User: The target is a sulfurtransferase TusA family protein from Acinetobacter.

Target sequence: MENMDLGRINLQGLRCPIPILRIKRMLKNNSDLKNLEVITDHLDVVKDIYLFCQKNEYGCVDQRINDTEFLIVIKI

Starting antibody Fv, numbered sequentially along each chain: VH: QVQLVQSGAEVKKPGASVKVSCKAFGYTFNKYIIHWVRQAPGQGLEWVGWIDTGSGRTNYAQKFQGRVTMTRDTSISTAYMELSRLRSDDTAVYYCARWSVRSGLSVIWGQGTMVTVSS VL: DIQMTQSPSSVSASVGDRVTIACRASESISDFFNWYQQRPGKAPQLLIYAASILASGVPSRFSGSGSGTDFTLTINSLQPEDFATYYCQQNKGDSWTFGGGTKLEIK

This is the structural model for those sequences.
Amino acid sequence: MENMDLGRINLQGLRCPIPILRIKRMLKNNSDLKNLEVITDHLDVVKDIYLFCQKNEYGCVDQRINDTEFLIVIKI
Amino acid sequence: QVQLVQSGAEVKKPGASVKVSCKAFGYTFNKYIIHWVRQAPGQGLEWVGWIDTGSGRTNYAQKFQGRVTMTRDTSISTAYMELSRLRSDDTAVYYCARWSVRSGLSVIWGQGTMVTVSS
Amino acid sequence: DIQMTQSPSSVSASVGDRVTIACRASESISDFFNWYQQRPGKAPQLLIYAASILASGVPSRFSGSGSGTDFTLTINSLQPEDFATYYCQQNKGDSWTFGGGTKLEIK
């Protein structure tokens, strides 16, 4: 509850294109967000998120939790 | 409750080796990377390396390349760091640590293991 | 290796003060940057990640700013429990590098 401009979305188990569509919807519905945290367990989704961030000039950093799970922070 | 419990303090002579253990509780051990960080008395934090407990892959800081070996035993949920050819400037508290993402990002630390190297 | 240069090495301050600590990376690390707090005799605790996001349970008087090479930790209205050592850290790629630390002492 400390950061009103931080959103979070769990996309584990989801495959392209659904993760990007959900990220787009989240950002559209929450235009005041400065940061969006995404959890995913598919490397293809991580790659798609980086491409999405590049196209939109968002910052994009990740923390590798293990071989298959990632936390990604989208900086808007 | 997620917890990392380390082996007890060690006193070693120069030239010896030490092996520190880090036992995990409360989570699926082989799904997480374990980092090792040390801190000499009165000094700052120094990253030693990590091990991916699932694959066994490692990444060591350049300073420790050739002297450190990180391993794990998934059957007992335990990570190990072995440092060889010890010298007095290896005297430090050695921590194991892992990322946690339960409610935002955080880090779970072991309690630390003091390793003293003296003649 | 990416080097992290932290300043100042120590700060004397009073409860209620505003304190600022700086950290510089030797090359751009984007927002792959974290702050830790360490109390004497304890393991470090993550304070801020991705340059500006508060870790779980961290009070809002802490804030982080910066990107690329220059980063700042700010503590507004310093409390008694804030007297500790603070470390910056980069986590670009698969490795970590810590700054030298800033000891925050009561005046």
């Amino acid at each position: 509850m400390e950061n009103m401009d931080l959103g979070r979305i769990n996309l584990q188990g989801l495959r392209c294109p659904i993760p990007i569509l959900r990220i787009k919807r989240m950002l559209k519905n929450n235009s005041d967000l400065k940061n969006l945290e995404v959890i995913t367990d598919h490397l293809d989704v991580v790659k798609d998120i980086y491409l999405f961030c590049q196209k939109n000039e968002y910052g994009c950093v990740d923390q590798r939790i293990n071989d298959t799970e990632f936390l990604i922070v989208i900086k808007i | 409750q997620v917890q990392l419990v380390q082996s007890g303090a060690e006193v070693k002579k120069p030239g010896a080796s030490v092996k520190v253990s880090c036992k995990a509780f409360g989570y699926t051990f082989n799904k997480y990377i374990i980092h090792w960080v040390r801190q000499a008395p009165g000094q700052g934090l120094e990253w030693v390396g990590w091990i991916d407990t699932g694959s066994g892959r490692t990444n060591y800081a350049q300073k420790f390349q050739g002297r450190v070996t990180m391993t794990r035993d998934t059957s007992i949920s335990t990570a190990y760091m072995e440092l060889s050819r010890l010298r007095s400037d290896d005297t430090a508290v050695y921590y194991c640590a892992r990322w946690s993402v339960r409610s935002g990002l955080s880090v779970i630390w072991g309690q630390g293991t003091m390793v003293t190297v003296s003649s | 290796d990416i080097q992290m240069t932290q300043s100042p090495s120590s700060v004397s301050a009073s409860v209620g003060d505003r304190v600022t600590i700086a950290c510089r990376a030797s090359e751009s690390i984007s927002d792959f940057f974290n702050w830790y707090q360490q109390r004497p005799g304890k393991a470090p605790q993550l304070l801020i990640y991705a340059a500006s996001i508060l870790a779980s349970g961290v009070p809002s008087r802490f804030s982080g700013s910066g990107s690329g090479t220059d980063f700042t930790l700010t503590i507004n209205s310093l409390q008694p429990e804030d007297f500790a050592t603070y470390y910056c850290q980069q986590n670009k790629g698969d490795s970590w590098t810590f700054g030298g630390g800033t000891k925050l002492e009561i005046k």

Expert: All structures and binding outcomes here are computed predictions, and none has been measured.

User: VH I33, in CDR-H1, rests against target R64 and shares a backbone hydrogen bond with target I65. Should I to E at position 33 go into affinity maturation?

Expert: No, it is predicted to undermine binding severely. The variant has no reliable pose, so its contacts are unknown. Glutamate may give up useful packing while adding negative charge near target D67.

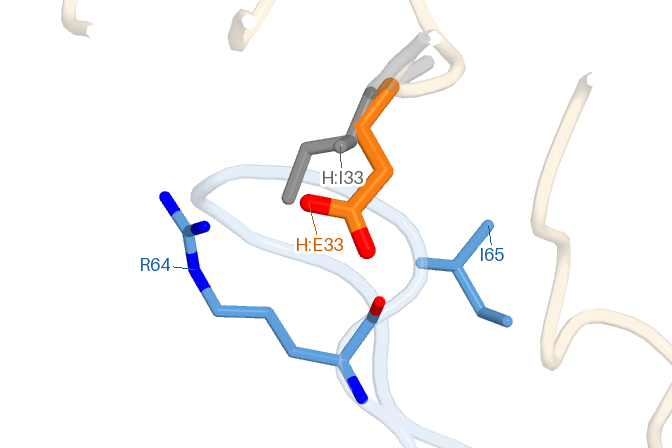
VH I to E at position 33 beside target R64 and I65, with the old side chain gray, the new one orange and target residues blue. Dashes in these pictures mark polar contacts in a single prediction; some don't hold up in repeat predictions, and the text doesn't count them.

User: Another variant combines S to K at VH position 55, L to N at VH position 105 and Y to K at VL position 49. The serine grazes target D67, the leucine lies against target L71, and the framework tyrosine hydrogen-bonds to target E37. Does this sacrifice binding strength?

Expert: Yes, predicted strength falls steeply, again without a dependable pose. Losing the leucine's nonpolar surface and the tyrosine's ring could be responsible, but the three effects cannot be separated.

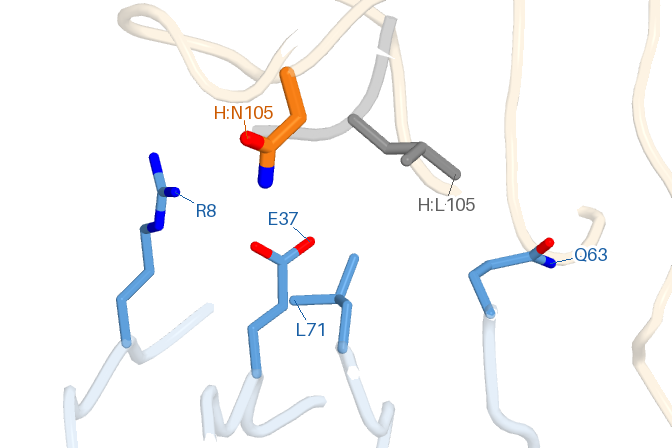
VH L to N at position 105, overlaid on the earlier pose near target R8, E37, Q63 and L71.

User: Back at VH I33, beside target R64 and I65, would I to R at position 33 be preferred over the starting design?

Expert: Yes, it is predicted to bind far better and becomes the best design so far. Arginine keeps the backbone bond, lies along target R64, I65 and N66, and forms a salt bridge with target D67. Elsewhere, the VH R102 backbone gains a hydrogen bond to target R8. These gains apparently outweigh placing a positive charge near target R64, which also loses its salt bridge to VH D52.

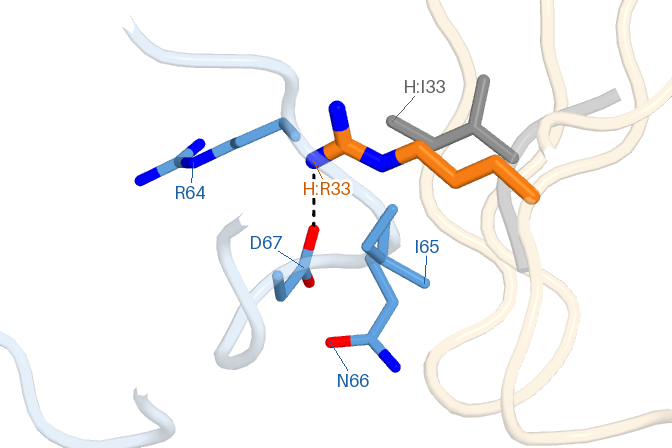
VH I to R at position 33, with target R64, I65, N66 and D67.

User: VH W99, in CDR-H3, now sits against target Q63. Would W to I at position 99 outcompete the best design so far?

Expert: Yes, plausibly: predicted binding improves, and the change carries forward. Isoleucine touches the same glutamine, while VH R57 comes near the like-charged target R64. Neither explains the gain, though a smaller side chain may fit more easily.

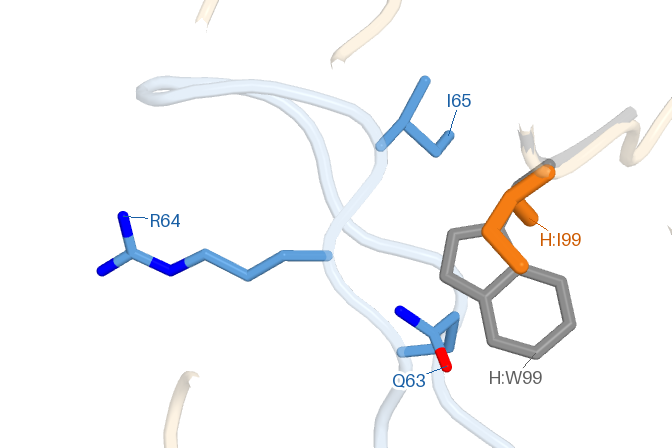
VH W to I at position 99, with target Q63, R64 and I65.

User: Consider G to S at VH position 104, I to L at VL position 53 and N to D at VL position 91. The glycine skims target R8 and E37, the isoleucine contacts target N35, and the asparagine hydrogen-bonds to target Q63. Should these go into affinity maturation?

Expert: No, together they weaken predicted binding. Serine grazes target R8, leucine adds target V73, and aspartate keeps the bond to target Q63. However, VH L105 loses its packing against target L71, which may contribute. No single change can be blamed.

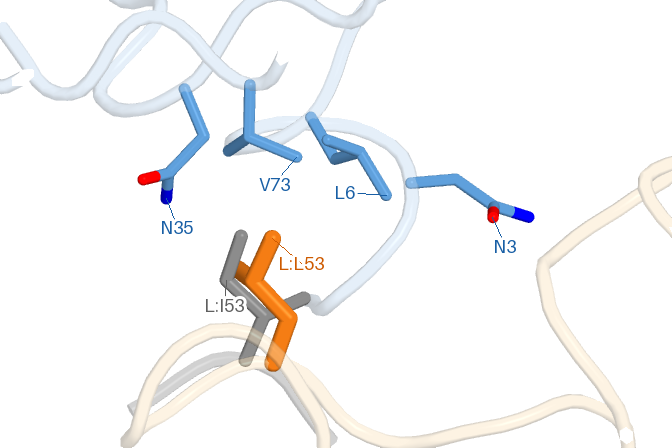
VL I to L at position 53, with target L6, N35 and V73.

User: VH S103, in CDR-H3, only brushes target R8. Does S to R at position 103 sacrifice strength?

Expert: No, predicted strength is about the same, and serine stays. Arginine makes equally little contact, so this position probably contributes little.

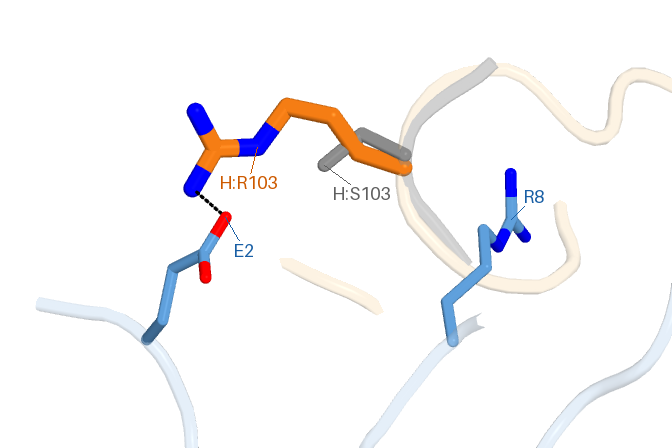
VH S to R at position 103, with target E2 and R8.

User: Take S to Y at VH position 55, V to W at VH position 101 and F to A at VL position 32. The serine hydrogen-bonds to target D67. The valine contacts target I65 and L71, with its backbone bonded to target R8, and the phenylalanine covers target V61 and D62. Would this variant be preferred?

Expert: No, the best design so far is predicted to bind far better. Tyrosine finds no lasting contact, tryptophan meets target I39 and I65 but not L71, and alanine scarcely reaches target V61. Each site gives something up, so any could contribute.

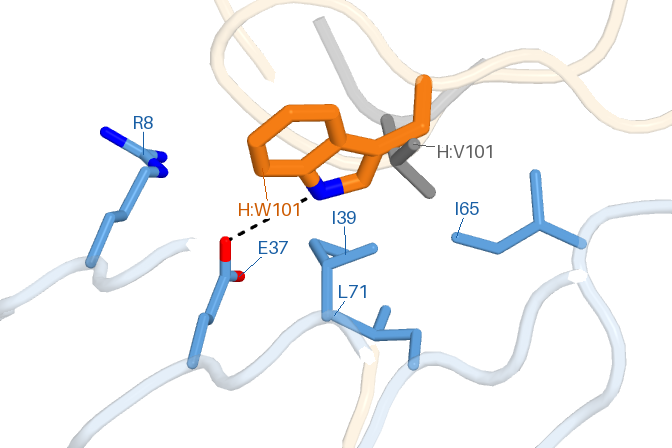
VH V to W at position 101, with target I39, I65 and L71.

User: Would F to L at VL position 32 alone, replacing that CDR-L1 ring over target V61 and D62, outcompete the best design so far?

Expert: No, it is expected to lose by a wide margin. Leucine retains target V61 but not D62. Being hydrophobic seems insufficient here, and the broad, flat ring probably matters.

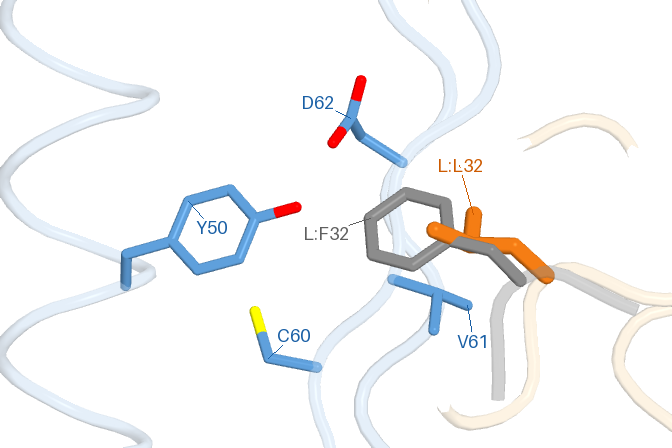
VL F to L at position 32, with target Y50, C60, V61 and D62.

User: Another variant has R to T at VH position 102, S to D at VL position 52 and G to D at VL position 93. The arginine's backbone bonds to target R8, the serine hydrogen-bonds to target K75, and the glycine has no stable contact. Should these go into affinity maturation?

Expert: Yes, they boost predicted binding, and all three carry forward. VL D52, in CDR-L2, forms a salt bridge with target K75 as VL D31 loses its own. The other two new residues make no persistent contact. VH V101 loses its backbone bond to target R8, but packing grows: VH I99 reaches target I65, VH V101 target I39, and VL D31 target V61. The new charge pair or the extra packing could explain the gain, though no change is tested alone.

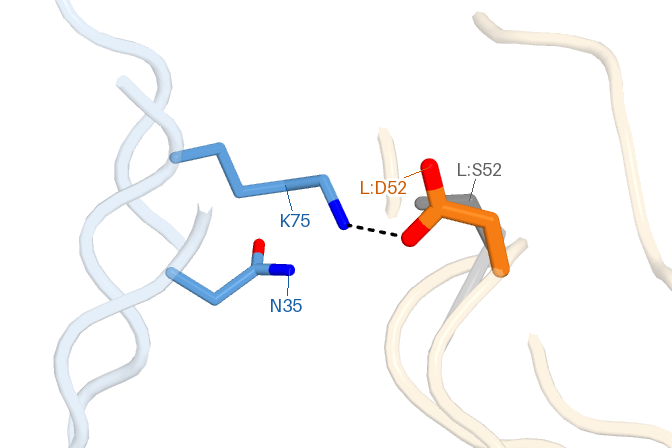
VL S to D at position 52, with target N35 and K75.

User: VH D52, in CDR-H2, nestles against target N66 and D67 and hydrogen-bonds to the latter's backbone, despite their like charges. Does D to N at position 52 sacrifice strength?

Expert: Yes, predicted strength drops. Asparagine hydrogen-bonds to target D67, but the packing and backbone bond disappear, as does the bond from VH S55 to that residue. Aspartate's fit seems worth more than relief from charge repulsion.

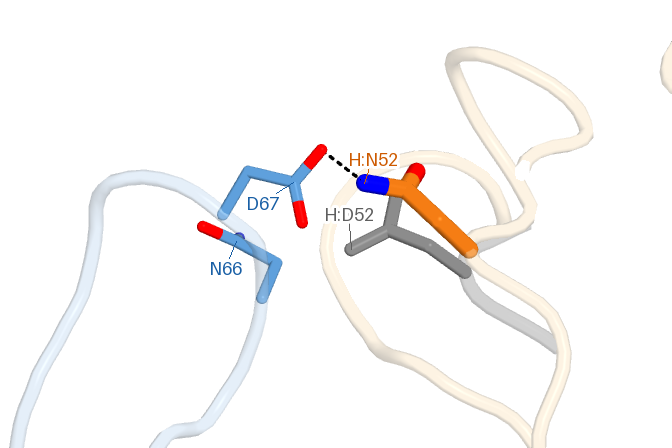
VH D to N at position 52, with target N66 and D67.

User: Within VH, take R to Y at position 33, D to Y at position 52 and G to Y at position 104. The first two hold the target stretch from R64 to D67, while the glycine skims target R8 and E37. Would this variant be preferred?

Expert: No, its predicted binding is far worse. VH Y104 hydrogen-bonds to target R8 and VH Y52 to target D67, but VH Y33 hardly reaches target R64 and I65. VH K31, S55 and R57 also lose contacts with target N66 or D67. Together, the bulky rings probably disrupt the hold on this loop.

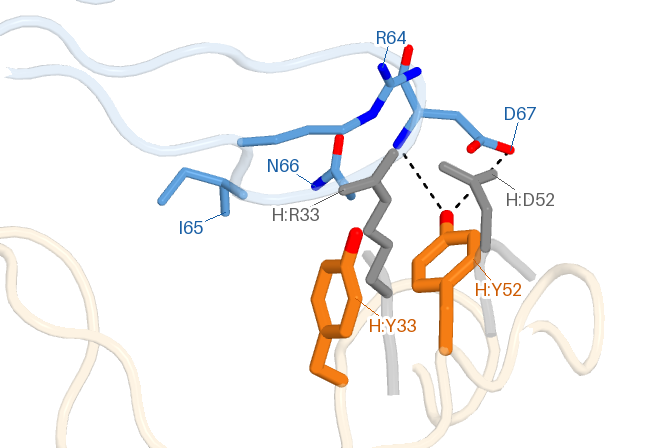
VH R to Y at position 33 and D to Y at position 52, with target R64 through D67.

User: VH K31, in CDR-H1, forms a salt bridge with target E69, and its backbone bonds to target N66. Would K to Q at position 31 outcompete the best design so far?

Expert: Plausibly not; the predictions look evenly matched, so lysine stays. Glutamine keeps the backbone bond and hydrogen-bonds to target E69, suggesting that a neutral polar partner suffices.

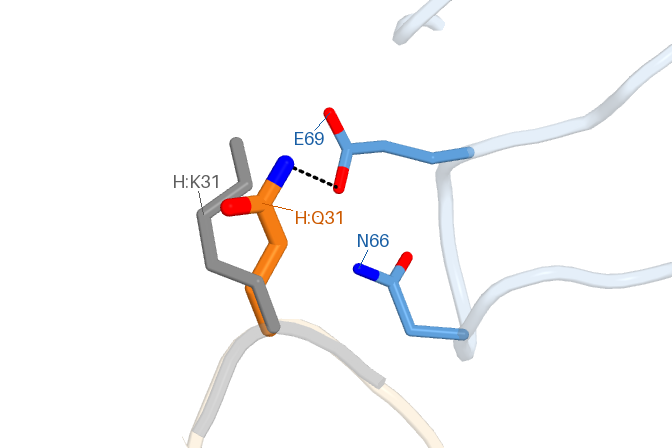
VH K to Q at position 31, with target N66 and E69.

User: Consider D to Y at VH position 52, S to I at VL position 30 and D to Y at VL position 31. The VH aspartate holds target N66 and D67, the serine grazes target V61, and the VL aspartate contacts target V61 and K75. Should these go into affinity maturation?

Expert: No, they are predicted to undermine binding greatly. Both new VL residues lie against target V61, and VL Y31 retains target K75. But VH Y52 keeps only target N66, and VH R33 loses its backbone bond, its salt bridge and its packing against target N66. That disruption is a likely cause, although the VL changes may contribute.

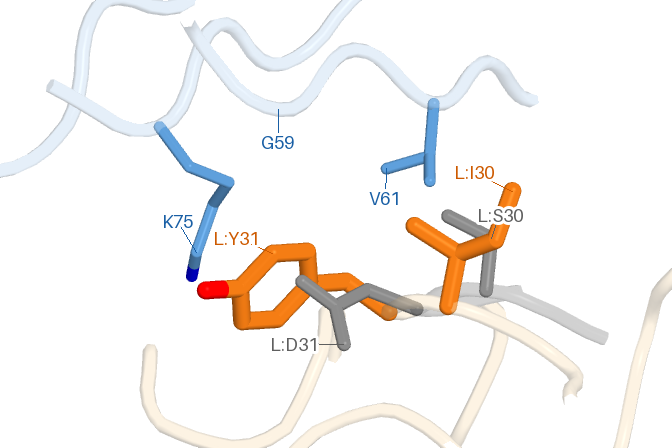
VL D to Y at position 31 and S to I at position 30, with target G59, V61 and K75.

User: Does D to H at VH position 52 alone, replacing the aspartate against target N66 and D67, sacrifice strength?

Expert: Yes, the predicted loss is large. Histidine touches and hydrogen-bonds to target D67, yet VH R33 loses those same contacts. A ring here probably crowds the arginine out of place.

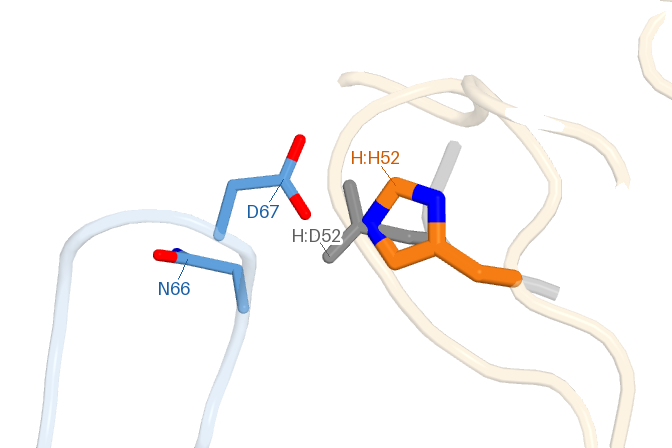
VH D to H at position 52, with target N66 and D67.

User: VH S55, in CDR-H2, hydrogen-bonds to target D67. Would S to R at position 55 be preferred?

Expert: No, neither is predicted to bind better, and serine stays. Arginine forms a salt bridge with target D67 and lies against it, but VH R57 loses its packing there. One contact seems to replace another.

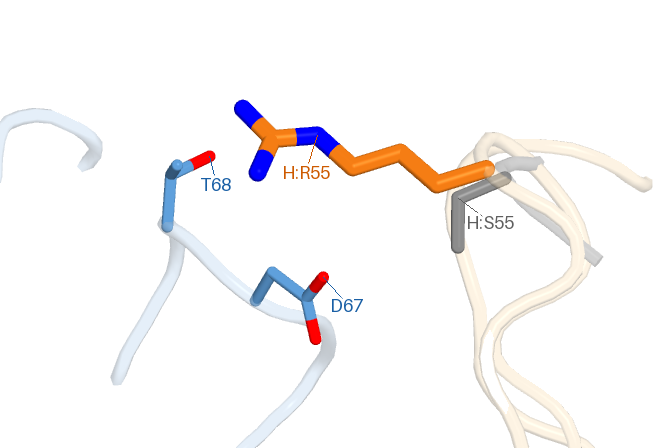
VH S to R at position 55, with target D67 and T68.

User: Would D to R at VH position 52, reversing the charge that sits against target N66 and D67, outcompete the best design so far?

Expert: No, it is predicted to lose heavily. Arginine ends up near the positive target R64 instead of pairing with target D67. The pose shifts, and despite some new contacts, VH K31 and R33 lose their backbone bonds to target N66 and I65, respectively. Both bulk and repulsion may be at work.

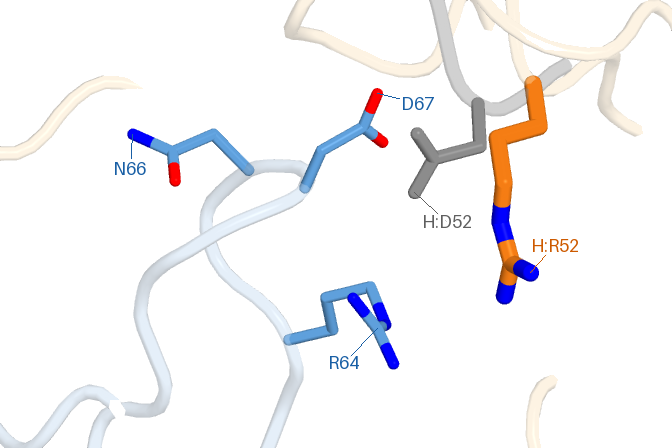
VH D to R at position 52, with target R64, N66 and D67.

User: Which design is best overall, and what does this target want from a binder?

Expert: The best design carries VH R33, I99 and T102 with VL D52 and D93, and is predicted to bind far better than the start.

Its sequence is: VH: QVQLVQSGAEVKKPGASVKVSCKAFGYTFNKYRIHWVRQAPGQGLEWVGWIDTGSGRTNYAQKFQGRVTMTRDTSISTAYMELSRLRSDDTAVYYCARISVTSGLSVIWGQGTMVTVSS VL: DIQMTQSPSSVSASVGDRVTIACRASESISDFFNWYQQRPGKAPQLLIYAADILASGVPSRFSGSGSGTDFTLTINSLQPEDFATYYCQQNKDDSWTFGGGTKLEIK

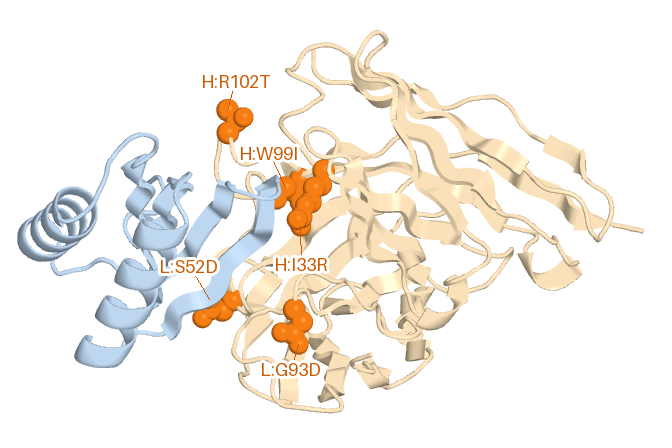
The final complex, with the target pale blue, the binder pale orange and side chains that differ from the start as orange spheres.

The predictions favor a close hold on target R64 through D67. That calls for arginine at VH 33, long and positive enough to pair with target D67, and a compact aspartate at VH 52, where even asparagine does worse.

Along the target's strands, they favor isoleucine over tryptophan at VH 99 and an aromatic ring at VL 32. The modelled interface also uses aliphatic VH V101 and L105 around target L71, VL Y49 against target E37, and acidic VL D52 beside target K75, although these positions are changed only in combination. VH 31, 55 and 103 tolerate the single polar replacements tried, without gain.

The predictions argue against an acid at VH 33, bulky or positive residues at VH 52, and smaller side chains at VL 32. They favor judging a new contact together with what it costs the neighboring residues.